Engineer: The target is a MoaD/ThiS family protein, and our nanobody is modelled against a site made of strands, a neighbouring helix and the C-terminal tail.

Target sequence: MIDALFFGRVAEALGQRRTQIDVPAEGLSLLSLRARLFIGDDDSKVLMSVNQVIQSGDQALHDGDEVAFFSVFSGG

Starting nanobody: EVQLVESGGGLVQPGRSLTLSCAASGFTVSDNFMGWYRQAPGKQRELVAAISDERTMYADSVKGRFTISRDNAKNSIYLQMNSLRPEDTALYYCAAYDYSTSGEYWGQGTQVTVSS

A model of the two together, with the target as the first chain:
Amino acid sequence: MIDALFFGRVAEALGQRRTQIDVPAEGLSLLSLRARLFIGDDDSKVLMSVNQVIQSGDQALHDGDEVAFFSVFSGG
Amino acid sequence: EVQLVESGGGLVQPGRSLTLSCAASGFTVSDNFMGWYRQAPGKQRELVAAISDERTMYADSVKGRFTISRDNAKNSIYLQMNSLRPEDTALYYCAAYDYSTSGEYWGQGTQVTVSS
């Protein structure tokens, strides 16, 4: 299980602040998870962290990982 | 009326420390998503650290050197910056997302300059 956390505008768009996600037998990557959660456009503007460190690229996710998704503060 | 007021910036030598403060009014820091951003001349604004009730998050470039914290009694957040480097030179902004209004708010910024 992965803990997925959502902050700011992302939490309101998804209607939740936290969920748990199974890691399937074929594996799960950070960018594939983002694409799954934010079907359609705008997932490229969603910031992400793994275990409290902000990430810009993809990586494999494992049981016990904590992943957060949140929007950039746009300044207006 | 939401206001965010940063303080604590200044000129310091490399390897020294500074603490930035952000005092909030018009909303409660403990209920909301907040962070510190910085912008160096000619660069895009970048997120440095963020805090929600449950979690803190850091840019990789500051991990282990900077610490974000919250003081609910003073309705403030802080950024403790240790082992400062010249590349940390920037205008540092406090920012907030207010869940009750879905509004984003920014302070005016406080300058940090790290130079010999």

Analyst: The structures and binding changes are all computed, so however reasonable they look, none is a measurement. Numbering runs sequentially along each chain, with no antibody scheme. The target offers hydrophobic surface at Phe7, Ile54, Phe70 and Phe73, and charges at Arg9, Glu12 and Arg17.

Engineer: What does the first step, S102T in CDR3, do?

Analyst: Predicted binding stays about the same, so the starting design remains the incumbent. Ser102 hydrogen-bonds to target Glu12, while threonine finds no lasting contact, which suggests that bond is dispensable here.

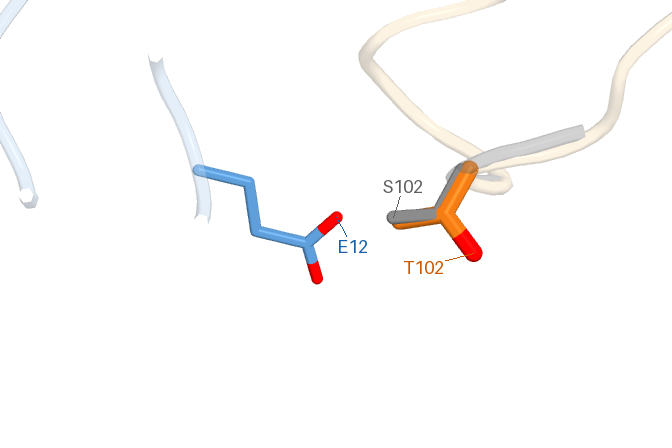
S102T beside target Glu12, with the old side chain gray, the new one orange and target residues blue. Each close-up shows one of several predicted models, with close polar atoms joined by dashes; the text goes by what most predictions agree on, which may be fewer bonds.

Engineer: And F33W in CDR1?

Analyst: It is predicted to bind about as well, and Phe33 stays. Tryptophan still lies against target Phe7, Phe70 and Phe73 but loses Gly8. The larger ring brings no evident benefit.

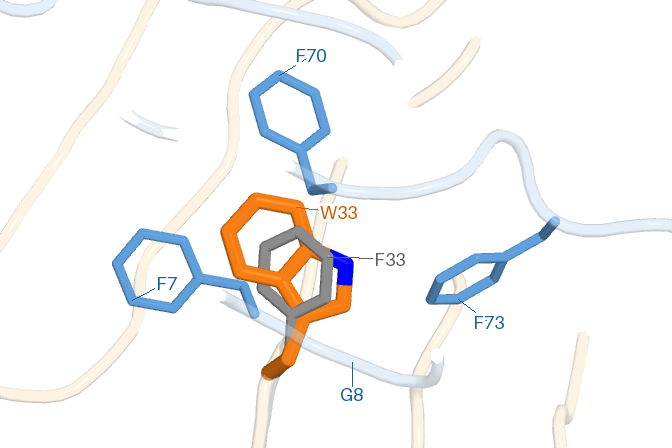
F33W with target Phe7, Gly8, Phe70 and Phe73.

Engineer: What about Y58S in CDR2?

Analyst: The prediction hardly moves, and the mutation is dropped. Both residues form backbone-to-backbone hydrogen bonds with target Gln52 and Ile54, a pairing that presumably has little need of the side chain.

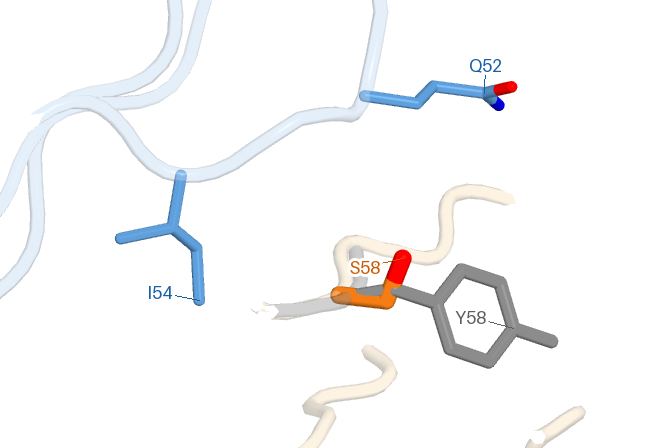
Y58S with target Gln52 and Ile54.

Engineer: How does A96L in CDR3 fare?

Analyst: It comes out level with the incumbent, which stands. Alanine only grazes target Phe73, and leucine, despite its length, does no more.

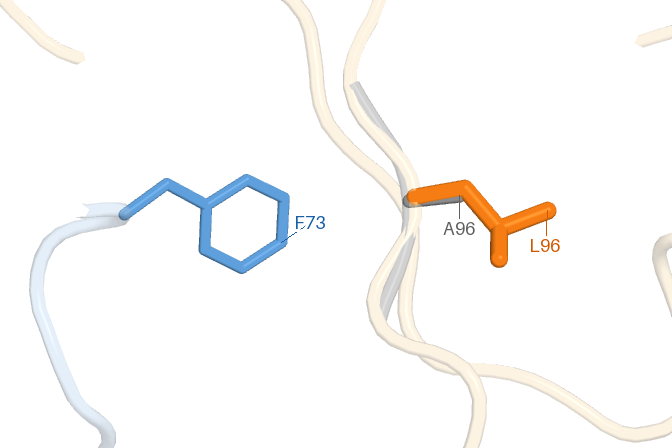
A96L near target Phe73.

Engineer: And T56H in CDR2?

Analyst: Expected binding is essentially unchanged, so Thr56 stays. Its backbone hydrogen bond to target Gln52 gives way to a glancing contact, apparently at little cost.

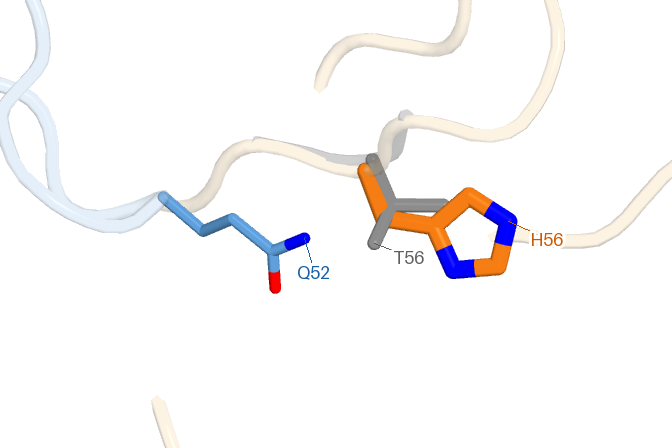
T56H near target Gln52.

Engineer: What happens with Y99L in CDR3?

Analyst: That design is predicted to bind worse and is set aside. Tyr99 hydrogen-bonds to the backbone of target Gly8 and rests against Gly8, Glu12 and Arg17. Leucine has no polar group for that bond and only brushes Gly8 and Glu12. Binder Tyr97 also loses its packing against Glu12.

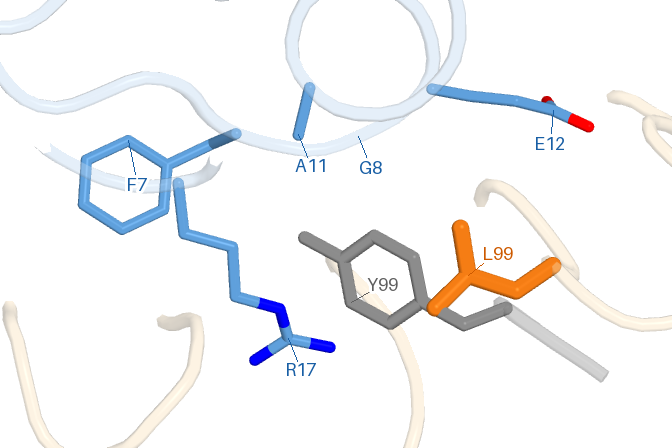
Y99L with target Gly8, Glu12 and Arg17.

Engineer: What about M57I in CDR2?

Analyst: It is predicted to bind better and becomes the incumbent. Isoleucine keeps methionine's contacts with target Phe7, Ser49 and Phe70 and adds Ile54, while binder Asp53 gains a salt bridge to target Arg17. The branched, less flexible side chain may fit this hydrophobic patch more snugly. Similar contacts appear in earlier steps without benefit, though, so they don't fully explain the gain.

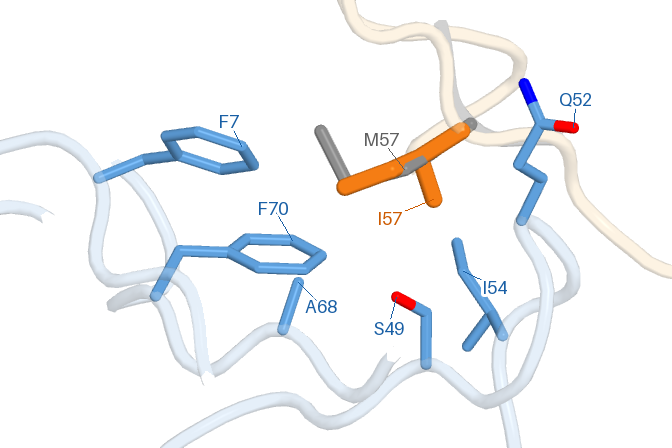
M57I with target Phe7, Ser49, Ile54 and Phe70.

Engineer: With Ile57 in place, what does Y99L do?

Analyst: Again the design is predicted to bind worse, and Tyr99 is retained. The hydrogen bond to target Gly8 goes, leucine merely skims the surface, and binder Tyr97 loses the same packing with target Glu12.

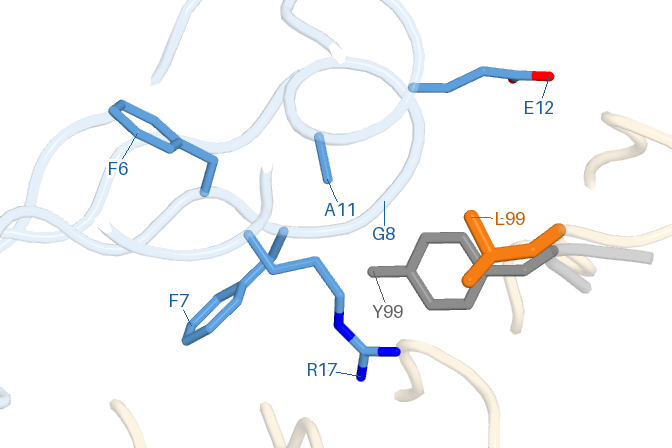
Y99L in the Ile57 design, with target Gly8, Glu12 and Arg17.

Engineer: And I57S?

Analyst: Worse binding is predicted, so Ile57 stays. Serine hydrogen-bonds to target Ser49 and still meets Phe70, but gives up Phe7 and Ile54, and binder Tyr99 loses its packing with target Glu12. The new polar bond probably cannot repay the lost hydrophobic contact.

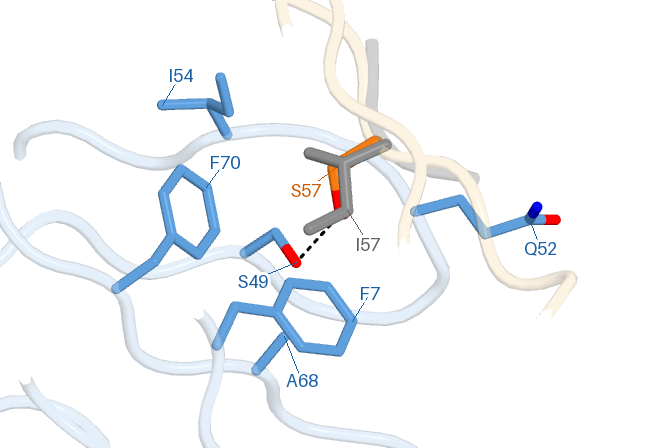
I57S with target Phe7, Ser49, Ile54 and Phe70.

Engineer: How about Y97N in CDR3?

Analyst: This mutation is predicted to bind worse and isn't kept. Tyr97 spans target Gly8, Arg9, Glu12 and Phe73 and hydrogen-bonds to Glu12. Asparagine keeps Gly8 and Phe73 and bonds to the Arg9 backbone, but no longer engages Glu12. It seems to lack the ring's reach and breadth.

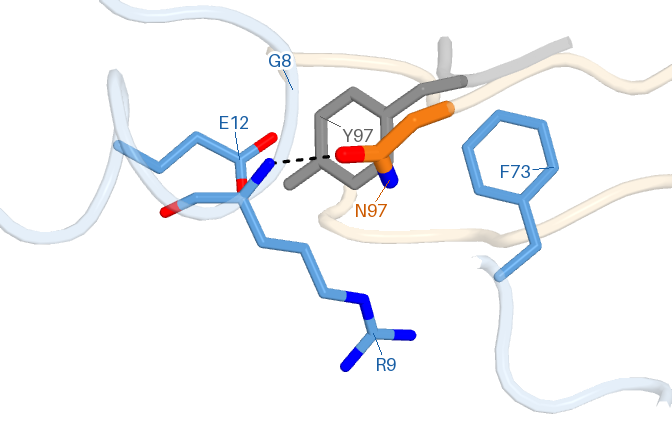
Y97N with target Gly8, Arg9, Glu12 and Phe73.

Engineer: What does D53E in CDR2 do?

Analyst: It makes no real difference to predicted binding, and Asp53 remains. Glutamate has the same charge but makes only faint contact with target Arg17, so aspartate's salt bridge there may contribute little.

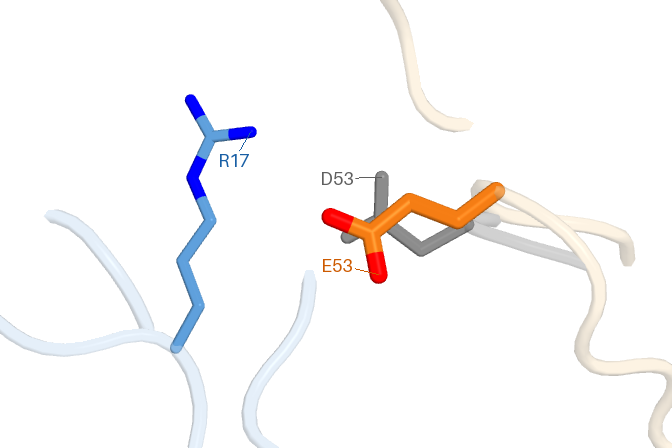
D53E near target Arg17.

Engineer: And S52Q, next to it?

Analyst: The nanobody is predicted to bind better, and this mutation joins M57I in the incumbent. Like serine, binder Gln52 sits against target Phe7, but it also hydrogen-bonds to the Phe6 backbone, plausibly because its amide reaches farther. Elsewhere, binder Asp31 gains a backbone hydrogen bond to target Arg17, and binder Tyr99 picks up target Ala11.

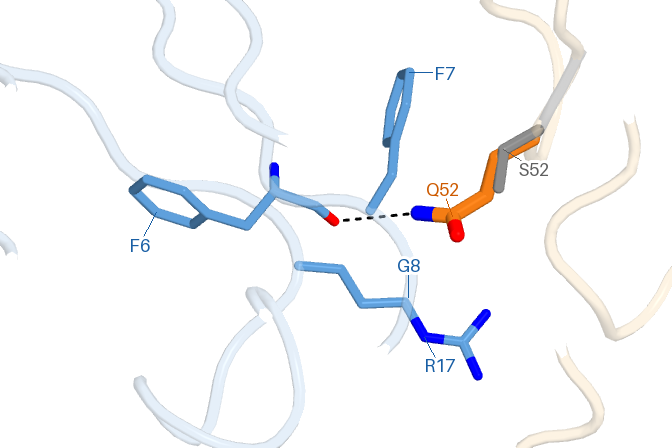
S52Q with target Phe6, Phe7 and Arg17.

Engineer: What about A95Y in CDR3?

Analyst: Predicted binding is worse, so Ala95 stays. Alanine touches target Phe73, whereas tyrosine holds no stable contact. Binder Phe33 also loses target Phe70 and Phe73, and binder Tyr37 loses Phe73. The bulky ring likely crowds the space that receives Phe73.

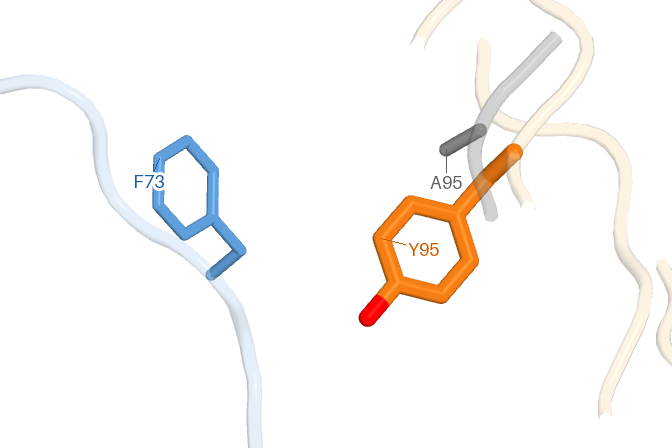
A95Y near target Phe73.

Engineer: Back in CDR1, how does F33L fare?

Analyst: It is predicted to bind better and is carried forward with the other two. Leucine keeps target Phe7 and Phe73 while letting go of Gly8 and Phe70. Binder Tyr37, in the framework, now meets target Val72 and hydrogen-bonds to the Phe73 backbone, and binder Glu104 lies against target Arg9. A smaller hydrophobic side chain may let the target's tail settle in a way that neither aromatic allows.

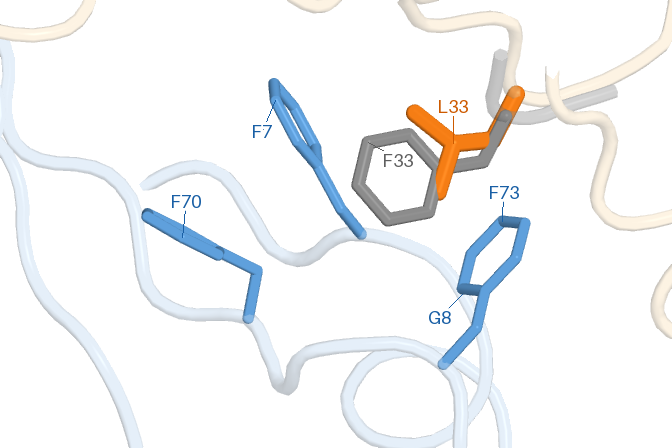
F33L with target Phe7, Gly8, Phe70 and Phe73.

Engineer: What happens with Y99K?

Analyst: The design is predicted to bind far worse, and the incumbent stands. Lysine loses tyrosine's hydrogen bond and its contacts with target Gly8, Ala11, Glu12 and Arg17, and puts a positive charge near Arg17. Binder Tyr97 and Ser102 also lose their hydrogen bonds to Glu12. Repulsion probably compounds the loss of the ring.

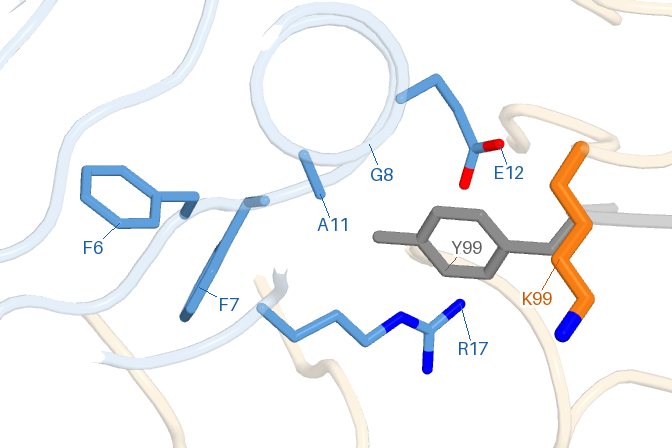
Y99K with target Gly8, Ala11, Glu12 and Arg17.

Engineer: And Q52R in the binder's CDR2?

Analyst: Far worse binding is predicted, so glutamine stays. Arginine preserves the bond to the target's Phe6 backbone and the Phe7 contact, but presses against the like-charged Arg17. Binder Asp31 and Asp53 lose their bonds to that residue, and binder Tyr99 loses target Ala11. A charge clash is the likely cause.

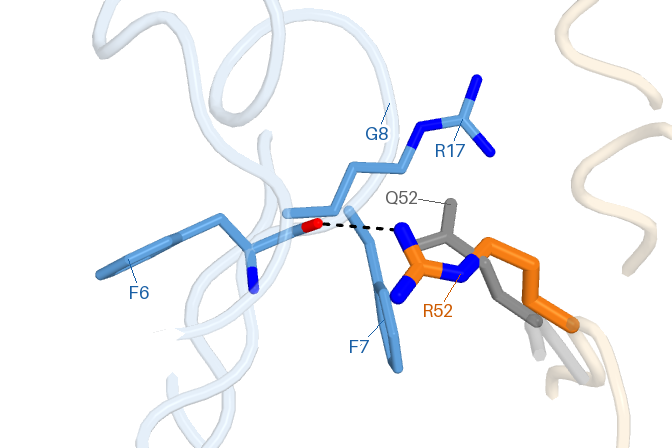
Q52R with target Phe6, Phe7 and Arg17.

Engineer: What does Y97Q do?

Analyst: It is predicted to bind far worse and is discarded. Glutamine bonds to the backbone of target Arg9 and keeps Phe73, but loses the packing with Gly8, Arg9 and Glu12 and the hydrogen bond to Glu12. Binder Tyr37 also loses target Val72. As with asparagine, an amide seems a poor substitute for this ring.

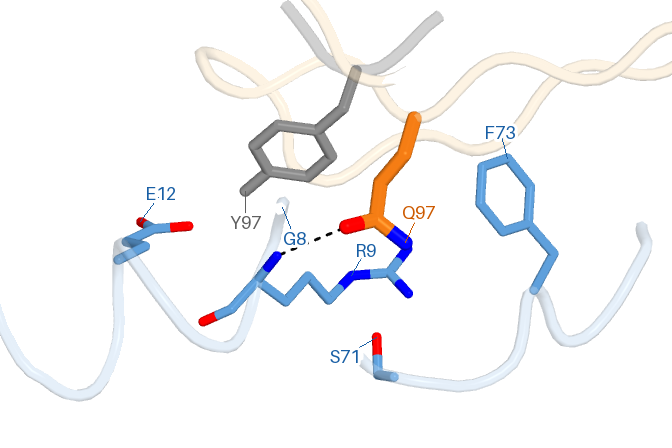
Y97Q with target Gly8, Arg9, Glu12 and Phe73.

Engineer: Which design is best overall?

Analyst: The one carrying F33L, S52Q and M57I. It is predicted to bind far better than the start, and its interface is modelled with confidence.

Final sequence: EVQLVESGGGLVQPGRSLTLSCAASGFTVSDNLMGWYRQAPGKQRELVAAIQDERTIYADSVKGRFTISRDNAKNSIYLQMNSLRPEDTALYYCAAYDYSTSGEYWGQGTQVTVSS

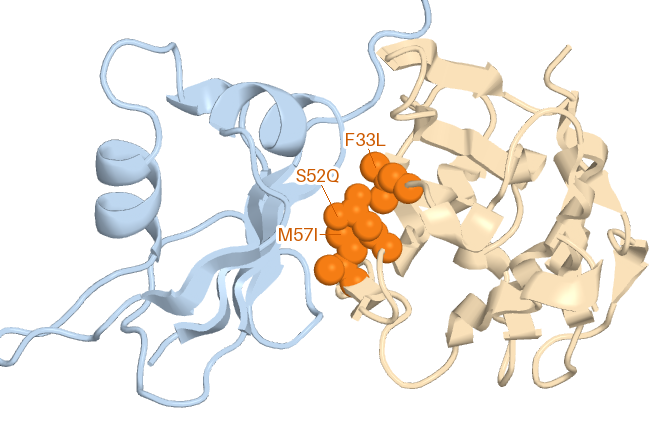
The final complex, with the target pale blue, the binder pale orange and the side chains changed by F33L, S52Q and M57I as orange spheres.

Engineer: So what does this target want from a binder?

Analyst: The predictions favor medium-sized aliphatic side chains against its phenylalanines: binder Leu33 at target Phe7 and Phe73, and binder Ile57 at Phe7 and Phe70. They favor tyrosines at binder positions 97 and 99, combining broad contact with hydrogen bonds around target Gly8 and Glu12, and a neutral glutamine at 52 that reaches the target's Phe6 backbone. In the model, binder Tyr37 and Glu104 also hold the target's tail, though neither is varied, and binder position 58 pairs through its backbone.

On the binder, the predictions argue against positive charge at 52 or 99, near target Arg17, against a bulky ring at 95 or a small polar residue at 57, and against giving up Tyr97 or Tyr99.